Target: HEPN domain-containing protein from a candidate division KSB1 bacterium.

Target sequence: MTRKQKEVVGHRLARARETLAAAKVLEDRHFHFSAINRLYYACFYAVTALLASQGLASSKHSGVLALFNRHFVKTGIVSKRLGKFFGDLFDTRHEGDYTDFATFTSEELTELHESAVNFVEEISRIIAAKSR

Starting minibinder sequence: SKEKERKFEKALRHFLMGLSQAVQLAKETSDKEALEVAMMVLSDAPKYFFDALIEDDIEVTDQIKKDAYKILDEAIARIDQ

Modelled complex:
């Protein structure tokens, strides 16, 4: 990675972690819709960091998902389970454009948060392994 | 495209309404951590609206930005009452 790539990757990973913390605050105060929004963006920032570490980018969220699946999930660098998780979370955020969507229960949101933390940590680990 | 813009503006207003409630509750209960987080997310909300427009190949014009920040200003004004 170039110096500029390292700076972008580091910034995006920091943003992902900050966003996870914000999601937890909102979850603990029962603002479930806002918390889910934050969990999606946390994972999205981590994926954009992974893409940036390989010189990849897209201006569209669907483009980010496609590049992630093509270059990391289909290649086995990111597990199919983690790929499905981000894809499902992407669909949840995309469907949030409809006012009548069911919200998550408190228990489901807690599990979603734990899964998002694991996702961000695993993406961070993959980035660190590749930069060595 | 004007129909999609109105749909996304409605989504932005709904999102900001939820965050305004979070801010108001945090102020009423002296919950400094929740207040800081809710205000930060609230100030960023126009970006999420722009992301939705970009996804549908809608150019984010200066007028769209102005309209989005007007909606944000309205939400902030309701909090300060």
């Amino acid at each position: 990675m170039t110096r500029k790539q390292k700076e972008v990757v580091g910034h995006r990973l920091a943003r992902a972690r900050e966003t996870l913390a914000a999601a937890k605050v909102l979850e603990d105060r029962h603002f479930h819709f806002s918390a889910i929004n934050r969990l999606y963006y946390a994972c999205f920032y981590a994926v954009t960091a992974l893409l940036a570490s390989q010189g990849l980018a897209s201006s569209k969220h669907s483009g980010v998902l496609a590049l992630f699946n093509r270059h990391f999930v289909k290649t086995g660098i990111v597990s199919k389970r983690l790929g499905k998780f981000f894809g499902d979370l992407f669909d949840t955020r995309h469907e949030g454009d409809y006012t009548d969507f069911a919200t998550f229960t408190s228990e489901e949101l807690t599990e979603l948060h734990e899964s998002a933390v694991n996702f961000v940590e695993e993406i961070s680990r993959i980035i660190a392994a590749k930069s060595r | 495209s004007k129909e999609k813009e109105r749909k996304f503006e409605k989504a932005l207003r709904h999102f900001l309404m939820g965050l305004s409630q979070a801010v108001q509750l945090a102020k009423e209960t002296s919950d400094k951590e929740a207040l800081e987080v809710a205000m930060m997310v609230l100030s960023d909300a126009p970006k999420y609206f722009f992301d939705a427009l970009i996804e549908d190949d809608i150019e984010v014009t200066d007028q769209i930005k102005k309209d989005a920040y007007k909606i944000l200003d309205e939400a902030i004004a309701r909090i300060d009452q």

All structures and changes in binding described here are computational predictions, not experimental observations.

## Mutant 1: E55Q

Binder Glu55, in helix 2, hydrogen-bonds to the backbone of target His61 and Ser62, and also bonds to and rests against the Ser62 side chain. Can glutamine take its place?

Prediction: The mutant underperforms the starting design by a wide margin in silico, and no reliable complex emerges. Glutamine has a similar shape but is neutral, suggesting that these backbone NH groups need a charged acceptor.

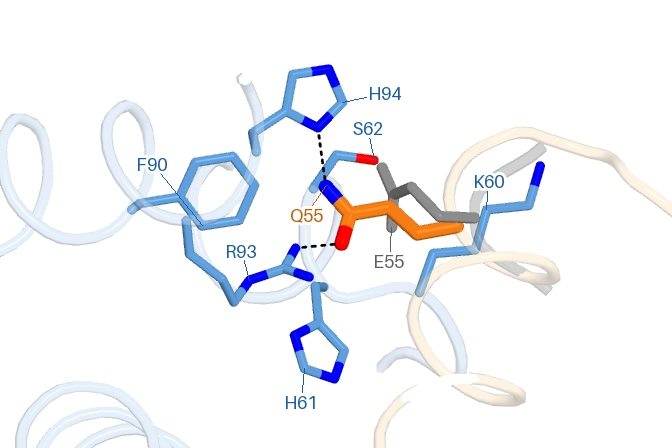
E55Q with target His61, Ser62 and nearby residues, showing the old side chain in gray, the new one in orange and the target's residues in blue. Here and below, any dashes link polar atoms that lie close in one sampled model; a bond that most other predictions lack is treated as absent in the text.

## Mutant 2: Y48W

Binder Tyr48, in helix 2, hydrogen-bonds to target Arg38 and lies against Arg38 and Tyr41. What does a larger ring do?

Prediction: In silico, it underperforms the starting design. Trp48 touches target Asn37, Arg38 and Tyr41 but loses the hydrogen bond. Its double ring may fit this spot less comfortably.

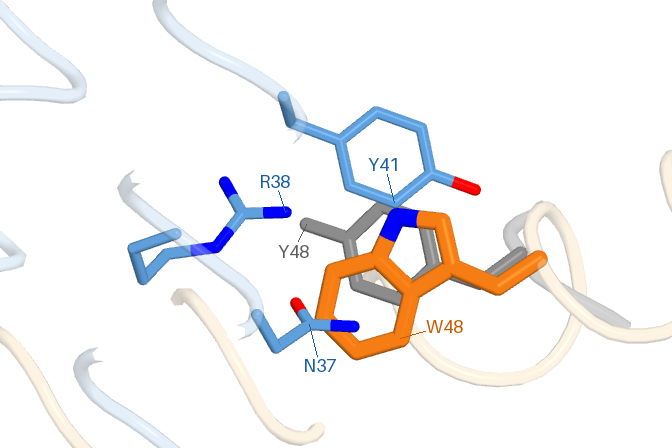
Y48W beside target Asn37, Arg38 and Tyr41.

## Mutant 3: E33Y/V41D

In binder helix 2, Glu33 touches target Val25 and forms a salt bridge with Arg29, while Val41 rests on target Arg38. How do tyrosine and aspartate fare together?

Prediction: The pair underperforms severely in silico, leaving the binder's placement uncertain. Partly burying an aspartate could be costly, as could the bulk of tyrosine, but their effects cannot be separated.

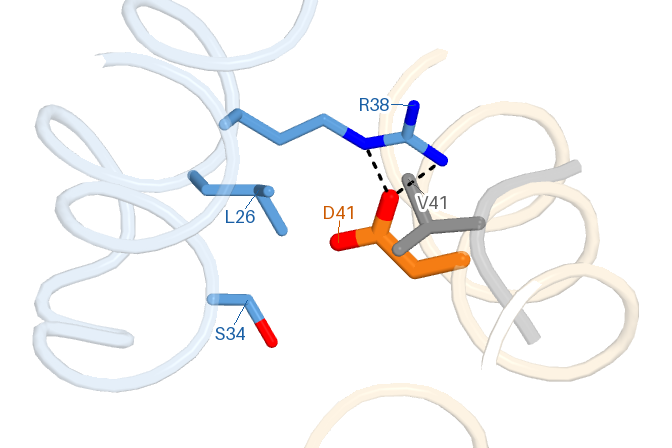
V41D near target Leu26, Ser34 and Arg38.

## Mutant 4: E55I

Can hydrophobic isoleucine replace binder Glu55 and its hydrogen bonds to target His61 and Ser62?

Prediction: This mutant greatly underperforms in silico and yields no dependable pose. Isoleucine's side chain cannot hydrogen-bond, so the result again suggests a need for the carboxylate.

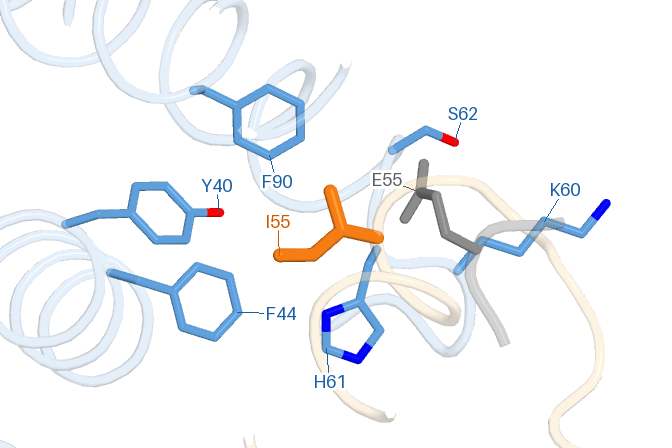
E55I among target residues including Lys60, His61, Ser62 and Phe90.

## Mutant 5: T29S

Binder Thr29 sits in the loop after helix 1 and has no consistent contact with the target. Does trimming it to serine matter?

Prediction: The mutant underperforms in silico, so the starting design remains the best so far. Ser29 makes no lasting contact either, and the contacts do not explain the loss.

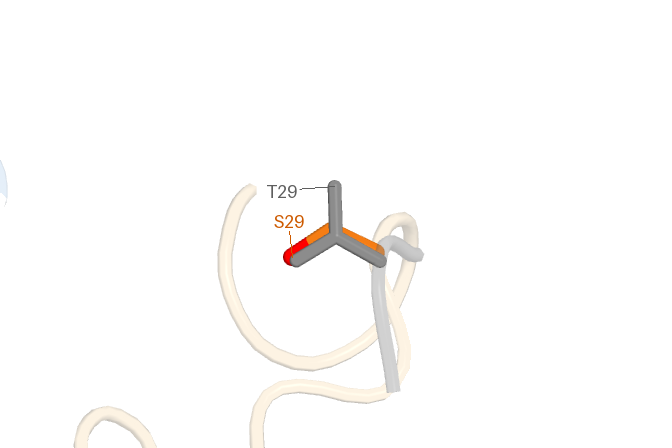
T29S, with no target residue close enough to be drawn.

## Mutant 6: D44E/Y48F

Binder Asp44, in helix 2, forms a salt bridge with target Arg15. Binder Tyr48 hydrogen-bonds to target Arg38 and contacts Arg38 and Tyr41. What follows from lengthening the acid and removing the ring's hydroxyl?

Prediction: Together they outperform the starting design in silico and are carried forward as the best design so far. Glu44 pairs with both target Arg15 and Arg38, while Phe48 sits against Asn37, Arg38 and Tyr41. The longer acid may take over as Arg38's polar partner, though neither substitution can be credited alone.

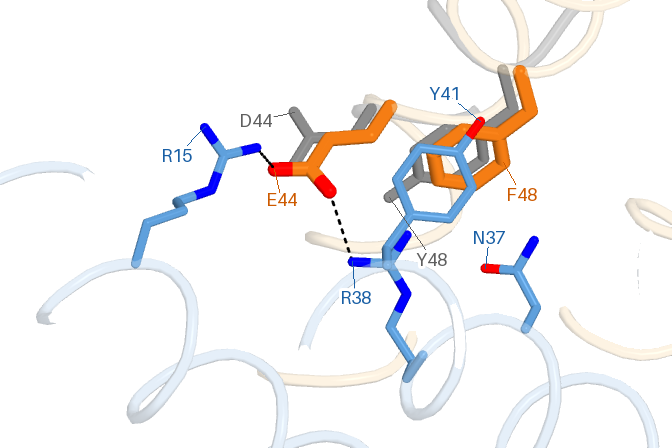
D44E/Y48F with target Arg15, Asn37, Arg38 and Tyr41.

## Mutant 7: D31E/E55S

Binder Asp31, in the loop, forms a salt bridge with target Arg29. Binder Glu55 bonds to target His61 and Ser62 and now also touches His94. How do a longer acid at 31 and serine at 55 compare?

Prediction: They heavily underperform the best design so far in silico, with no trustworthy binding arrangement. Losing Glu55 is a plausible cause given the earlier mutants, but D31E may contribute.

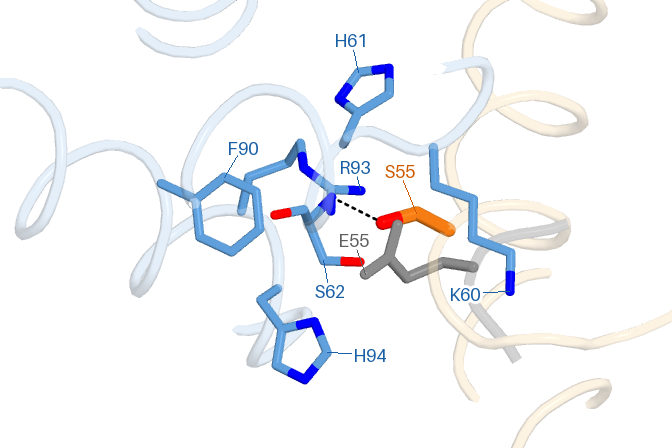
E55S near target His61, Ser62 and His94.

## Mutant 8: F48D

Binder Phe48 lies against target Asn37, Arg38 and Tyr41. Does an acid suit this arginine-rich neighborhood?

Prediction: The acid underperforms by a large margin in silico. Asp48 forms a salt bridge with target Arg93 and touches and hydrogen-bonds to Tyr41, but binder Asp51 loses its own bond to Tyr41. The new polar contacts apparently cannot make up for that bond and the ring's packing.

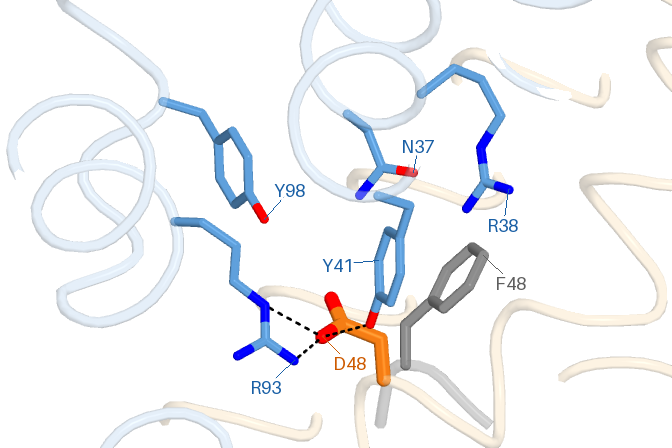
F48D with target Asn37, Arg38, Tyr41, Arg93 and Tyr98.

## Mutant 9: A34W

Binder Ala34, early in helix 2, nestles against target Arg29. What happens with tryptophan there?

Prediction: In silico the mutant underperforms drastically, and the complex cannot be modelled with confidence. The helix probably passes too close to the target to admit so large a ring.

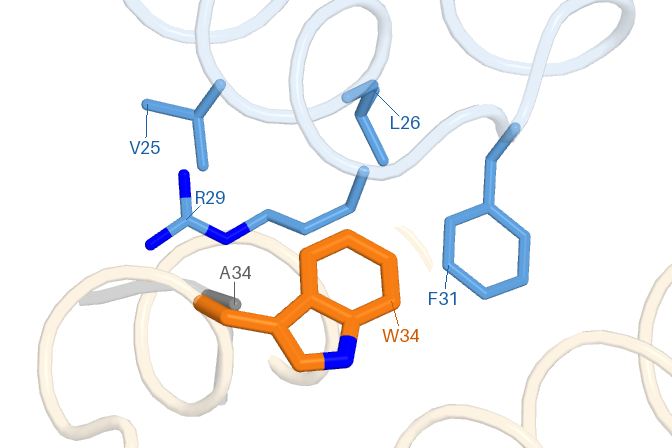
A34W near target Val25, Leu26, Arg29 and Phe31.

## Mutant 10: L35K

Binder Leu35, in helix 2, makes no regular contact with the target. What is the effect of lysine?

Prediction: L35K outperforms the best design so far in silico and is kept. Lys35 has no steady target partner either, but the binder shifts position. In helix 1, binder Lys10 gains hydrogen bonds to the backbone of target His94 and Gly96, and binder Arg13 gains a salt bridge with target Asp97. Binder Phe15 leaves target Phe33 and Asn37, and binder Ala22 leaves target Phe31. The benefit seems indirect, and the contacts do not reveal why the shift occurs.

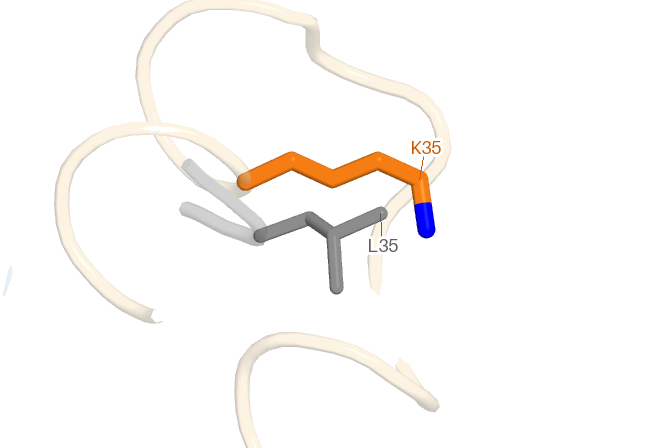
L35K, with no target residue within drawing range.

## Mutant 11: Q21G

Binder Gln21, in helix 1, now rests on target Phe31 and hydrogen-bonds to the backbone and side chain of Ser34. What does removing its side chain do?

Prediction: Glycine underperforms in silico. It only grazes target Phe31 and loses the bonds to Ser34, which likely explains the decline. Glycine may also destabilize the helix.

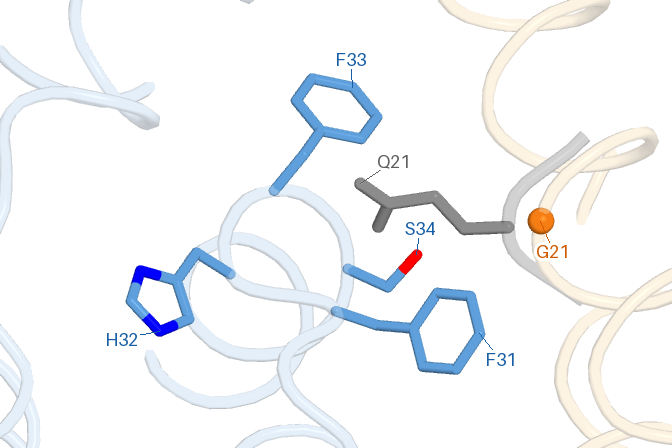
Q21G beside target Phe31, His32, Phe33 and Ser34.

## Mutant 12: Q21H

How does histidine compare with binder Gln21, which contacts target Phe31 and bonds to Ser34?

Prediction: The two perform about equally in silico, and Gln21 stays. His21 touches target Phe31, Phe33 and Ser34 and retains a hydrogen bond to the Ser34 side chain. Broader packing may offset the lost backbone bond.

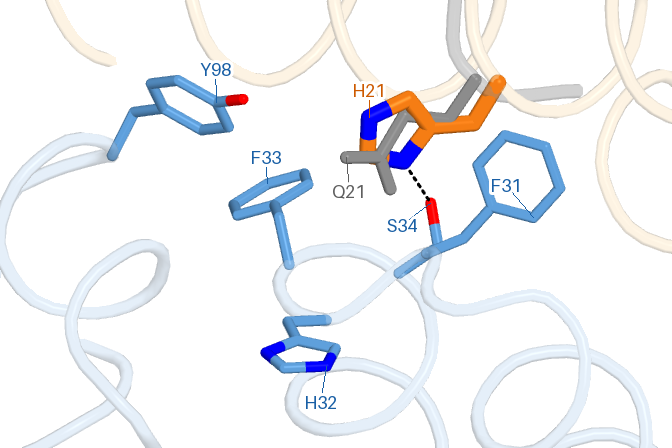
Q21H with target residues including Phe31, Phe33 and Ser34.

## Mutant 13: F48H

In the shifted pose, binder Phe48 lies against target Arg38 and Tyr41. What about a polar ring?

Prediction: Histidine roughly matches the best design so far in silico, and Phe48 is retained. His48 leans on target Tyr41 and hydrogen-bonds to Arg38. Taken with the tryptophan and aspartate results, this suggests that a single aromatic ring suits the site, whether polar or not.

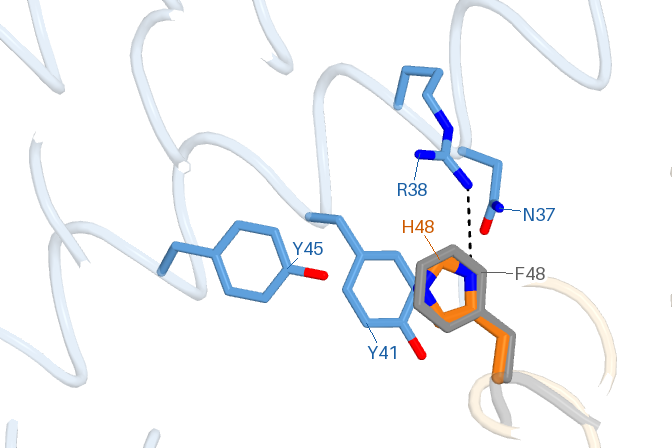
F48H among target Asn37, Arg38, Tyr41 and Tyr45.

## Mutant 14: G18E

Binder Gly18, in helix 1, only brushes target Phe33 and Ser34. What does adding a glutamate side chain do?

Prediction: The mutant outperforms in silico and becomes the best design so far. Binder Glu18 rests on target Phe33, hydrogen-bonds to Ser34 and Asn37, and forms a salt bridge with Arg38. Binder Val41 also gains contact with target Leu26. Glutamate probably fills a gap lined with hydrogen-bond donors and a positive charge, and may steady the helix too.

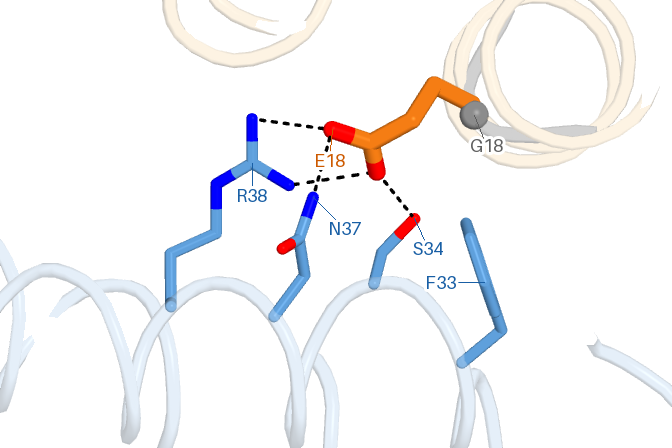
G18E with target Phe33, Ser34, Asn37 and Arg38.

## Mutant 15: V37M

Binder Val37, in helix 2, sits on a hydrophobic patch formed by target Ala22, Val25 and Leu26. How does the longer methionine fare?

Prediction: It underperforms sharply in silico. Met37 touches target Ala21, Ala22 and Val25 but not Leu26. Binder Glu33 loses contact with target Val25, as does binder Ala34 with target Arg29, suggesting that the extra length pushes this end of the helix away.

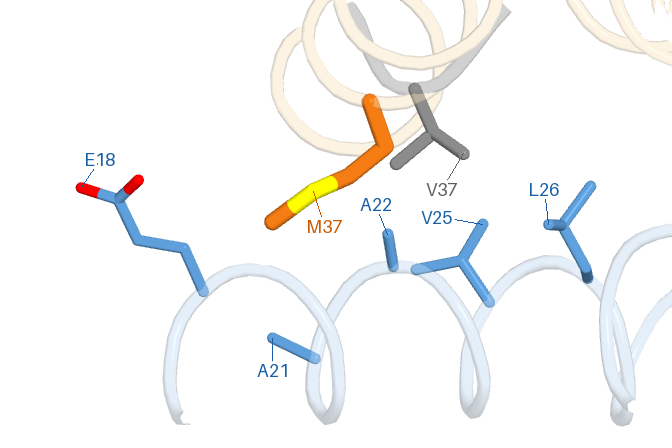
V37M against target Glu18, Ala21, Ala22, Val25 and Leu26.

## Mutant 16: E33K

Binder Glu33 now touches target Val25 without its original salt bridge to Arg29. Does reversing its charge matter?

Prediction: Performance in silico is essentially unchanged, so Glu33 stays. Lys33 barely reaches target Val25, implying that neither this contact nor the charge counts for much in the current pose.

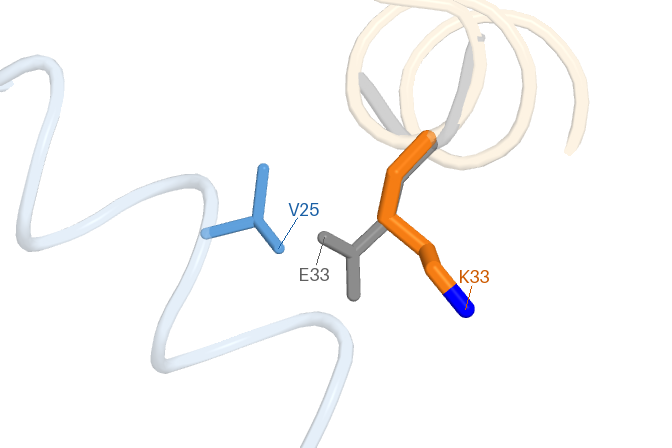
E33K beside target Val25.

## What the target favors

The best design overall is mutant 14, which carries G18E/L35K/D44E/Y48F. It far outperforms the starting design in silico, and its interface is predicted with confidence.

Final sequence: SKEKERKFEKALRHFLMELSQAVQLAKETSDKEAKEVAMMVLSEAPKFFFDALIEDDIEVTDQIKKDAYKILDEAIARIDQ

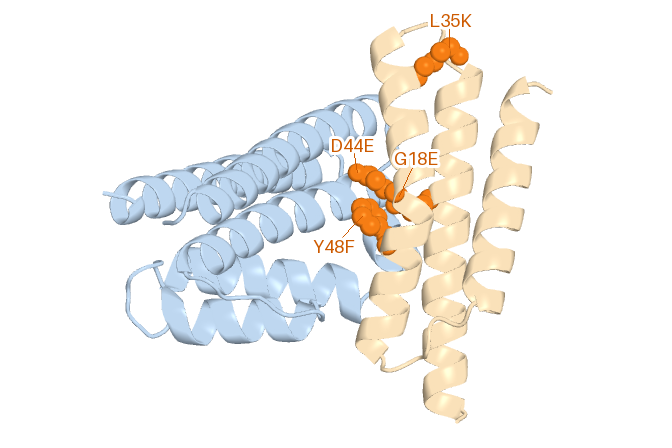
The whole final complex, with the target in pale blue, the binder in pale orange and side chains that differ from the start as orange spheres.

The predictions favor acids that reach the target's donors and positive charges. Binder Glu55 caps the backbone of target His61 and Ser62, and every mutant replacing it loses a reliable pose. Binder Glu18 and Glu44 converge on target Arg38, with Glu44 also reaching Arg15. The binder's Asp31, Asp51 and Asp57 meet the target's Arg29, Tyr41 and Lys60, respectively, although none is tested alone.

For packing, the models prefer a small residue at binder position 34, compact valine at 37, and a single ring such as phenylalanine or histidine at 48. Position 21 suits glutamine or histidine, which can both lie on target Phe31 and bond to Ser34. Binder Lys35 is favored indirectly, in a pose where Lys10 and Arg13 engage the target from His94 to Asp97. Binder Thr29, which hydrogen-bonds to target Arg29 in the final model, is also worth keeping, while position 33 tolerates either charge.

The predictions argue against replacing Glu55, adding bulk at 34 or 37, placing tryptophan or aspartate at 48, and removing the side chain at 21.